Scientist: The target is the archaeal DNA/RNA-binding protein Alba: MQRSSPPNHIFVGKKPVMSYAMSALIQLTQAGEIVVKARGMAISRAVDVAEIVTKRLGNGAFSVKDIRIGTEVVGEGSETRNVSSIEIVVGK

The starting design is an 86-residue minibinder: DEEEKEEILERALKLLLEEAVEYIKSGEFTEDLLDAFQSFLNFAFGKKVSKEAILEFLEALLEAKEYNGEMAEKAARIFFEFVRRQ

A model of the two together, with the target as the first chain:
Amino acid sequence: MQRSSPPNHIFVGKKPVMSYAMSALIQLTQAGEIVVKARGMAISRAVDVAEIVTKRLGNGAFSVKDIRIGTEVVGEGSETRNVSSIEIVVGK
Amino acid sequence: DEEEKEEILERALKLLLEEAVEYIKSGEFTEDLLDAFQSFLNFAFGKKVSKEAILEFLEALLEAKEYNGEMAEKAARIFFEFVRRQ
């Protein structure tokens, strides 16, 4: 059986960190695993979300399973640029 | 394990109340946070909790003097029990 991606991904944007943390908790309790994703200036906020869920909300039930970093190309044509990206896998 | 889930949800509610009060005091309580609050409560209790009820509860907490973490924990327990009985 092959798994190419988790069913629950949370892309962290400009909403309050706690809003993403609540969504993460809901999906964790339903699916057992999530991927918190962000790029550029939102990366620190993705880390905040993962830490809130594992350290404040989960009481030991969830932990960070994997952290993937990378580079994404954004923009089109001759006006592209590279931005850093992160994927944080949180699960039971 | 339903007992573990309830403990997680009660702990989350306590934290959410603490954060909401701080956001309101700073003038940064947004519709996005209210939406997230509602979604969490609807999930936790399996019923629809209105945004108006949430705001009224938060306003009552703000009117309490010397709000702190102990009061947040007590408030979360009371709110959780009240909504559960509905």

How does it sit?

Colleague: Its first two helices lie against a largely hydrophobic patch formed by Alba's Met18, Met22, Leu25, Ile26, Leu57 and Phe62, with polar Ser19, Arg56 and Asn59 alongside. All structures and outcomes here are computed predictions, untested by experiment.

Scientist: The first step is Ala12→Leu, in the binder's first helix. The alanine only grazes Alba's Leu25 and Leu57.

Colleague: Computed binding goes down sharply, and no reliable pose emerges. There is probably too little room for leucine.

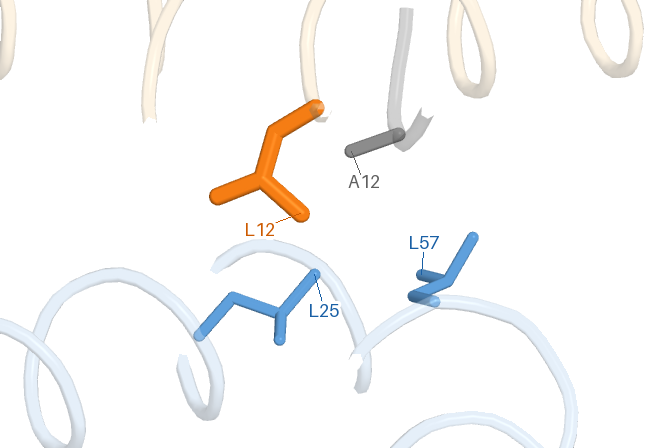
Ala12→Leu, with the old side chain gray, the new one orange, and target Leu25 and Leu57 blue. In every panel, a dashed line is a polar contact in that particular model; only those that persist from model to model count as bonds in the text.

Scientist: What about Ala36→Arg, in the second helix? This alanine rests against Alba's Ser19 and Met22.

Colleague: It ranks far worse, with no convincing placement. A long, charged side chain seems hard to accommodate there.

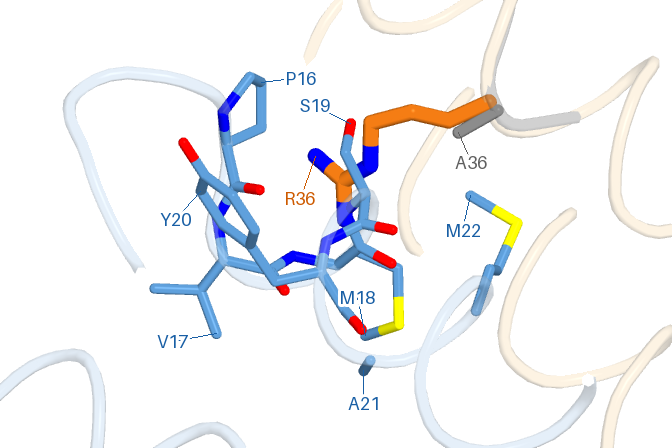
Ala36→Arg, overlaid on the earlier pose, near target Met18, Ser19 and Met22.

Scientist: And Ile8→Phe? That first-helix isoleucine touches Alba's Leu25 and Phe62.

Colleague: The swap is predicted to be damaging. The pose becomes uncertain, perhaps because the rigid ring fits poorly.

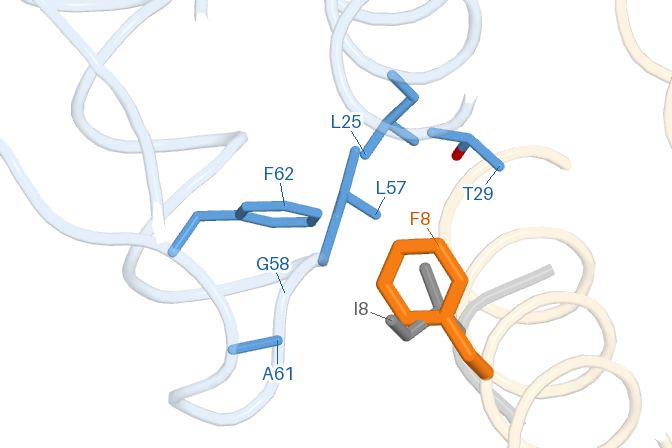
Ile8→Phe beside target Leu25 and Phe62.

Scientist: Next come Glu4→Leu and Phe43→His together. The glutamate brushes Alba's Ala61, while the second-helix phenylalanine meets Alba's Ile26, Thr29 and Gln30.

Colleague: The pair comes out behind in the prediction, without a dependable pose. Histidine may cover that surface less well, but either swap could be responsible.

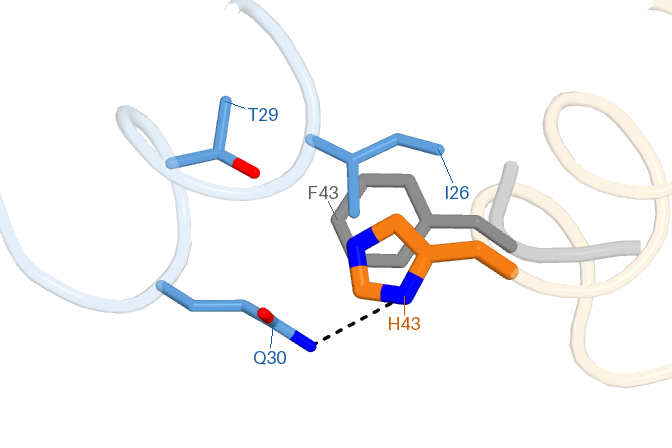
Phe43→His beside target Ile26, Thr29 and Gln30.

Scientist: Back at the alanine facing Alba's Ser19 and Met22, what does Ala36→Met do?

Colleague: Computed binding goes down, and the placement is unclear. Methionine is uncharged, so bulk looks like a problem in itself.

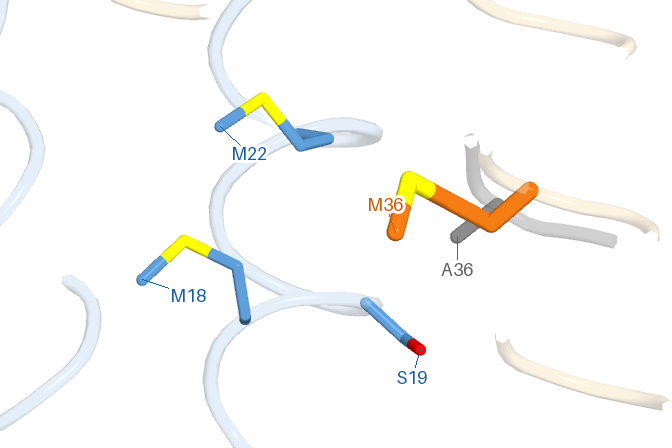
Ala36→Met near target Met18, Ser19 and Met22.

Scientist: How about Ile8→Ser, at the contact with Alba's Leu25 and Phe62?

Colleague: That ranks far worse and yields no trustworthy pose. A small polar residue presumably leaves those hydrophobic side chains uncovered.

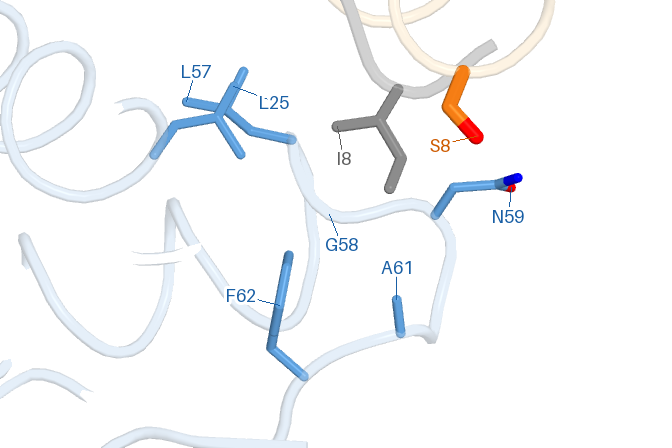
Ile8→Ser near target Leu25 and Phe62.

Scientist: Now Lys25→Phe with Phe37→Leu. The lysine has no lasting contact with Alba, and the phenylalanine just reaches Alba's Met22.

Colleague: They are predicted to be tolerated, without gain, so neither is kept. Binder Leu37 settles against that methionine, while Phe25 stays off the interface. Contacts made and lost along the first helix may cancel out.

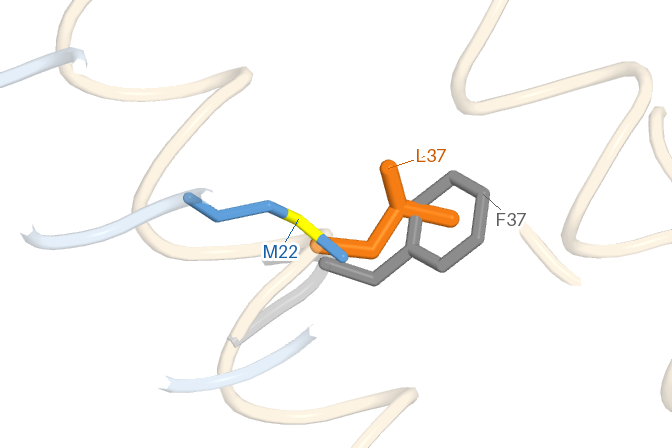
Phe37→Leu beside target Met22.

Scientist: What of Asp32→Trp? This second-helix aspartate touches Alba's Lys15, and its backbone hydrogen-bonds to Alba's Ser19.

Colleague: It ranks worse, with no clear pose. A small acidic residue probably suits the neighboring lysine better than a bulky ring does.

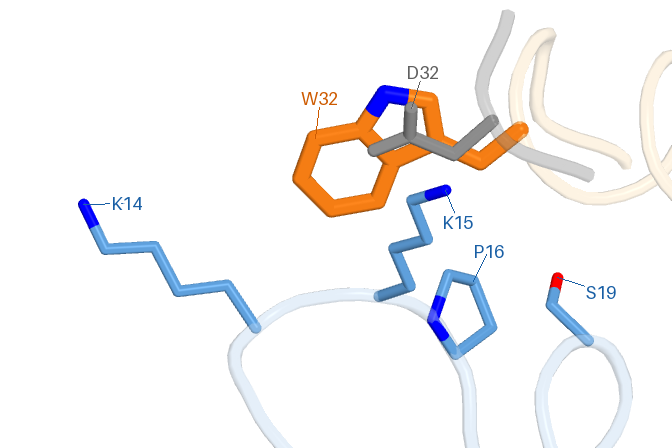
Asp32→Trp near target Lys15, Pro16 and Ser19.

Scientist: And Ala36→Ser, again opposite Alba's Ser19 and Met22?

Colleague: Computed binding goes up, making this the best design so far. Serine keeps both contacts and hydrogen-bonds to Alba's Ser19, so it likely adds a polar partner with little bulk. Nearby packing shifts too: binder Phe37 gains Alba's Met22, for example, while binder Ile8 loses Alba's Leu25. Ser36 carries forward.

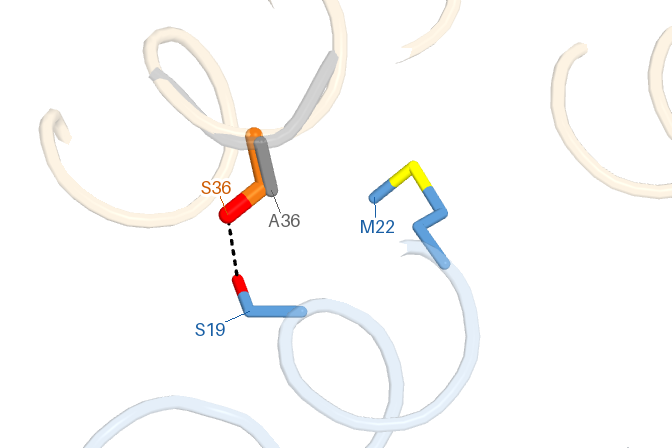
Ala36→Ser beside target Ser19 and Met22.

Scientist: On that background, what does Leu16→Ile do? The first-helix leucine touches Alba's Met18, Met22 and Leu57.

Colleague: It comes out level in the prediction and isn't kept. Isoleucine retains only the Met22 contact, suggesting some slack in the packing here.

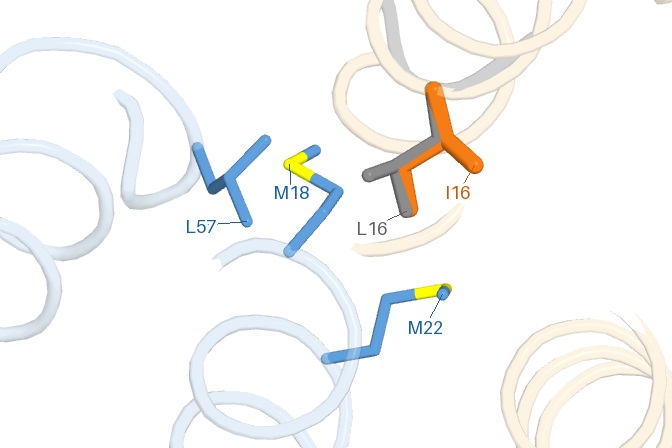
Leu16→Ile among target Met18, Met22 and Leu57.

Scientist: Suppose Leu16→Val, at that same spot, comes with Phe43→Leu, where the ring now touches Alba's Ile26 and Gln30.

Colleague: Computed binding goes down steeply, leaving no reliable pose. Shrinking both side chains may remove too much hydrophobic surface, though their effects can't be separated.

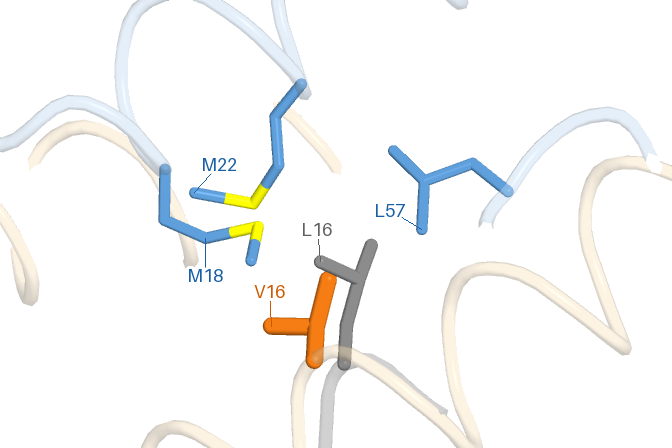
Leu16→Val among target Met18, Met22 and Leu57.

Scientist: Next is Glu19→Met, in the first helix. The glutamate lies against Alba's Met18.

Colleague: It ranks about the same, so glutamate stays. Methionine reaches Alba's Met18 and Arg56, but binder Ala12, Leu16 and Phe40 lose some packing, possibly offsetting that.

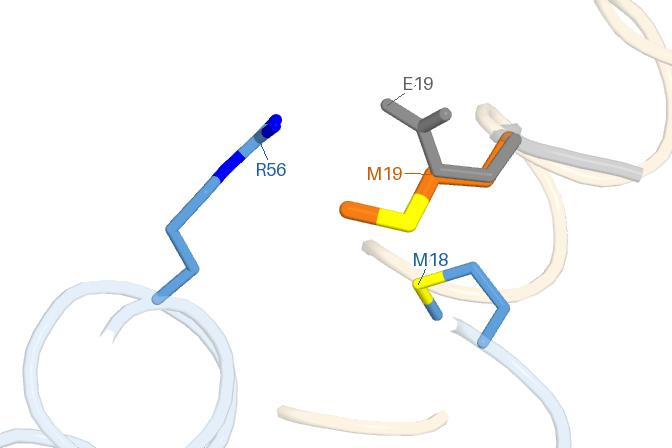
Glu19→Met beside target Met18 and Arg56.

Scientist: And Arg11→Asn, on the same helix, where arginine touches Alba's Asn59?

Colleague: The swap is predicted to be tolerated, no more, and isn't adopted. Asparagine keeps that loop contact, which apparently needs no positive charge.

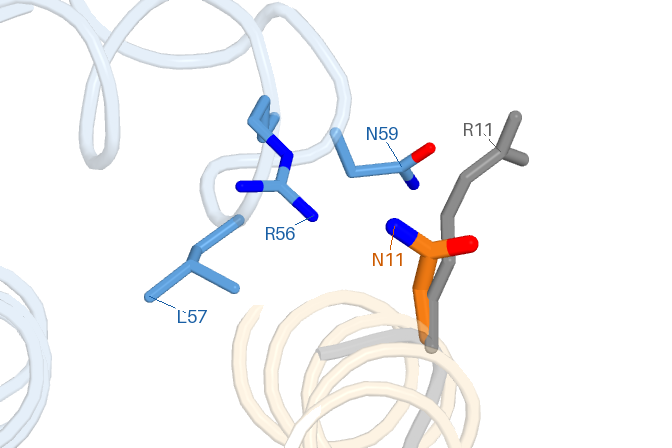
Arg11→Asn near target Arg56, Leu57 and Asn59.

Scientist: What about Phe80→Ile? It sits in the binder's fourth helix, with no consistent contact with Alba.

Colleague: It comes out far behind in the prediction, and the pose is uncertain. Interface contacts don't explain this; the ring may support the binder's own fold.

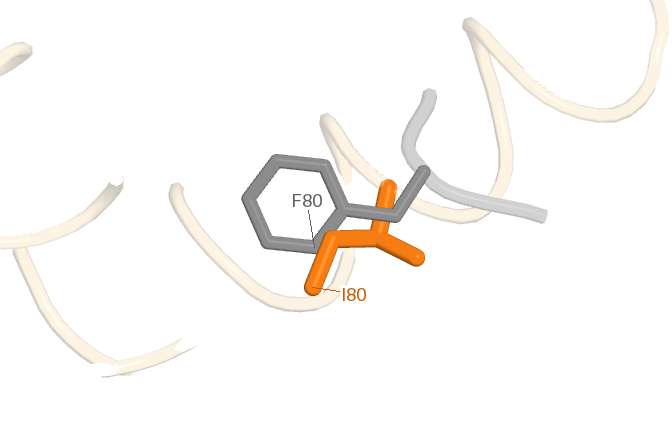
Phe80→Ile, with no target residue close enough to draw.

Scientist: This step pairs Ile8→Leu with Phe43→Asn. The isoleucine now touches Alba's Ala61 and Phe62, and the phenylalanine Alba's Ile26 and Gln30.

Colleague: Together they rank worse. Leucine meets Alba's Gly58 and Phe62, while asparagine keeps only Ile26. Either the shifted packing or the missing ring could be the cost.

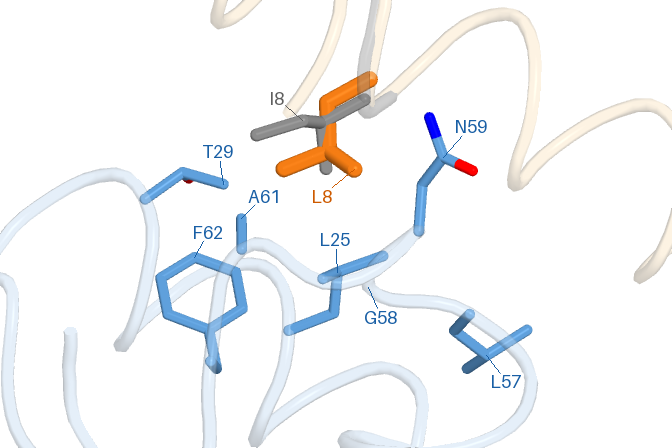
Ile8→Leu near target Gly58, Ala61 and Phe62.

Scientist: How do Ile8→Val and Ala12→Val fare together? The isoleucine lies on Alba's Ala61 and Phe62, the alanine on Alba's Leu57.

Colleague: They are predicted to be severely damaging, with no credible placement. Crowding at binder position 12 would fit the earlier leucine result, but shortening residue 8 may also matter.

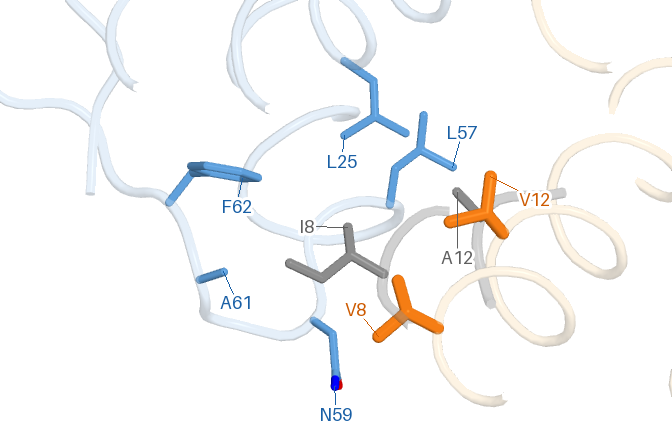
Ile8→Val and Ala12→Val near target Leu25, Leu57, Ala61 and Phe62.

Scientist: And Leu33→Tyr? That second-helix leucine contacts Alba's Pro16 and Met18.

Colleague: Computed binding goes down a long way. Tyrosine keeps both contacts and reaches Alba's Met22, which binder Ser36 stops touching. The ring may crowd its neighbors, though the contacts hardly explain so large a drop.

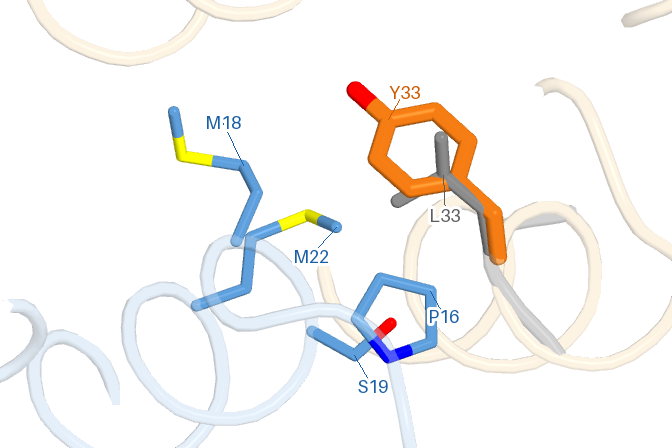
Leu33→Tyr near target Pro16, Met18 and Met22.

Scientist: What about Arg11→Tyr with Glu19→Asp? The arginine touches Alba's Asn59, and the glutamate Alba's Met18.

Colleague: The pair comes out far ahead in the prediction and becomes the best design so far. Tyrosine keeps the Asn59 contact, while aspartate forms a salt bridge with Alba's Arg56. Binder Tyr23 picks up Alba's Met18 as binder Leu16 leaves it. The shorter acid may place its charge better, but neither swap can be credited alone.

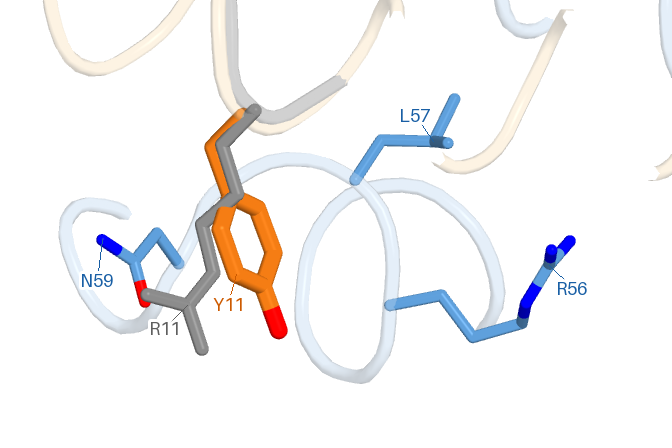
Arg11→Tyr near target Arg56, Leu57 and Asn59.

Scientist: From there, take Ile8→Leu with Phe29→Gly. The isoleucine touches Alba's Ala61 and Phe62; the phenylalanine, in a binder loop, has no stable target contact.

Colleague: That ranks far worse. Leucine again trades Alba's Ala61 for Gly58, and glycine skims Alba's Pro16. Binder Glu18 gains a salt bridge to Alba's Arg56, but binder Glu4 loses one to Alba's Lys92, and binder Lys5 and Leu9 let go of Alba's Thr29. The first helix may shift, or glycine may loosen the loop.

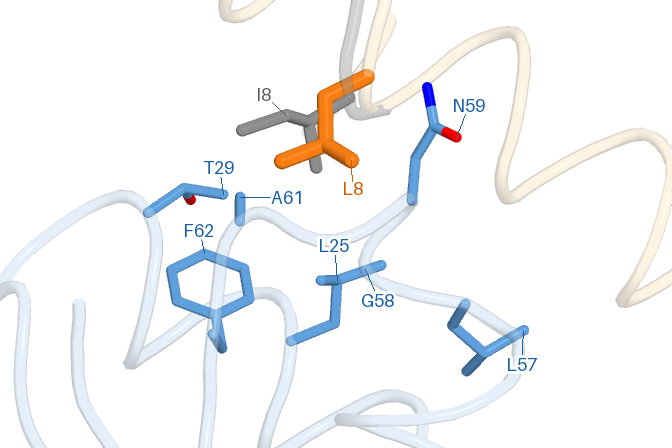
Ile8→Leu near target Thr29, Gly58, Ala61 and Phe62.

Scientist: Which design is best overall?

Colleague: The one carrying Ala36→Ser, Arg11→Tyr and Glu19→Asp. It ranks far better than the start, with a confidently predicted interface: DEEEKEEILEYALKLLLEDAVEYIKSGEFTEDLLDSFQSFLNFAFGKKVSKEAILEFLEALLEAKEYNGEMAEKAARIFFEFVRRQ

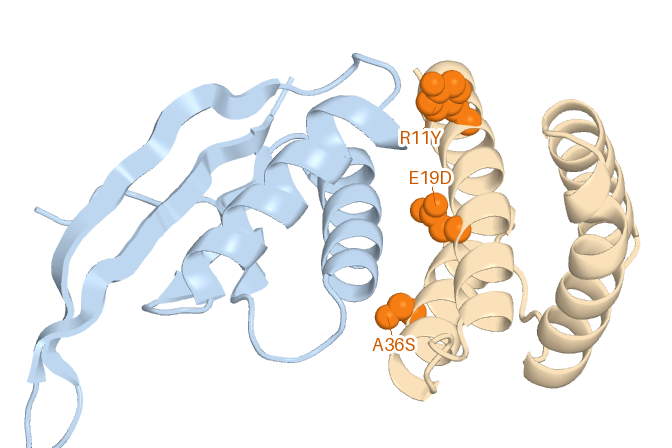
The final complex, with Alba pale blue, the binder pale orange, and binder Tyr11, Asp19 and Ser36 as orange spheres.

Scientist: So what does Alba want from a binder?

Colleague: The predictions favor closely fitted hydrophobic side chains on two helices. From the first, Ile8 covers Alba's Ala61 and Phe62, while Ala12, Leu15 and Leu16 gather around Alba's Leu57. From the second, Leu33 meets Alba's Pro16 and Met18, and Phe37, Phe40 and Phe43 spread over Alba's Met22, Leu25 and Ile26.

They also favor short polar partners: Ser36 for Alba's Ser19, Asp32 beside Alba's Lys15, and Asp19 for Alba's Arg56, the last in combination with Tyr11 against Alba's Asn59.

On the binder, they argue against bulk at positions 12 and 36, large rings at 32 and 33, and replacing Ile8. Phe43 is safest kept, though it only ever changes alongside another swap, and so is Phe80, even though it lies off the interface.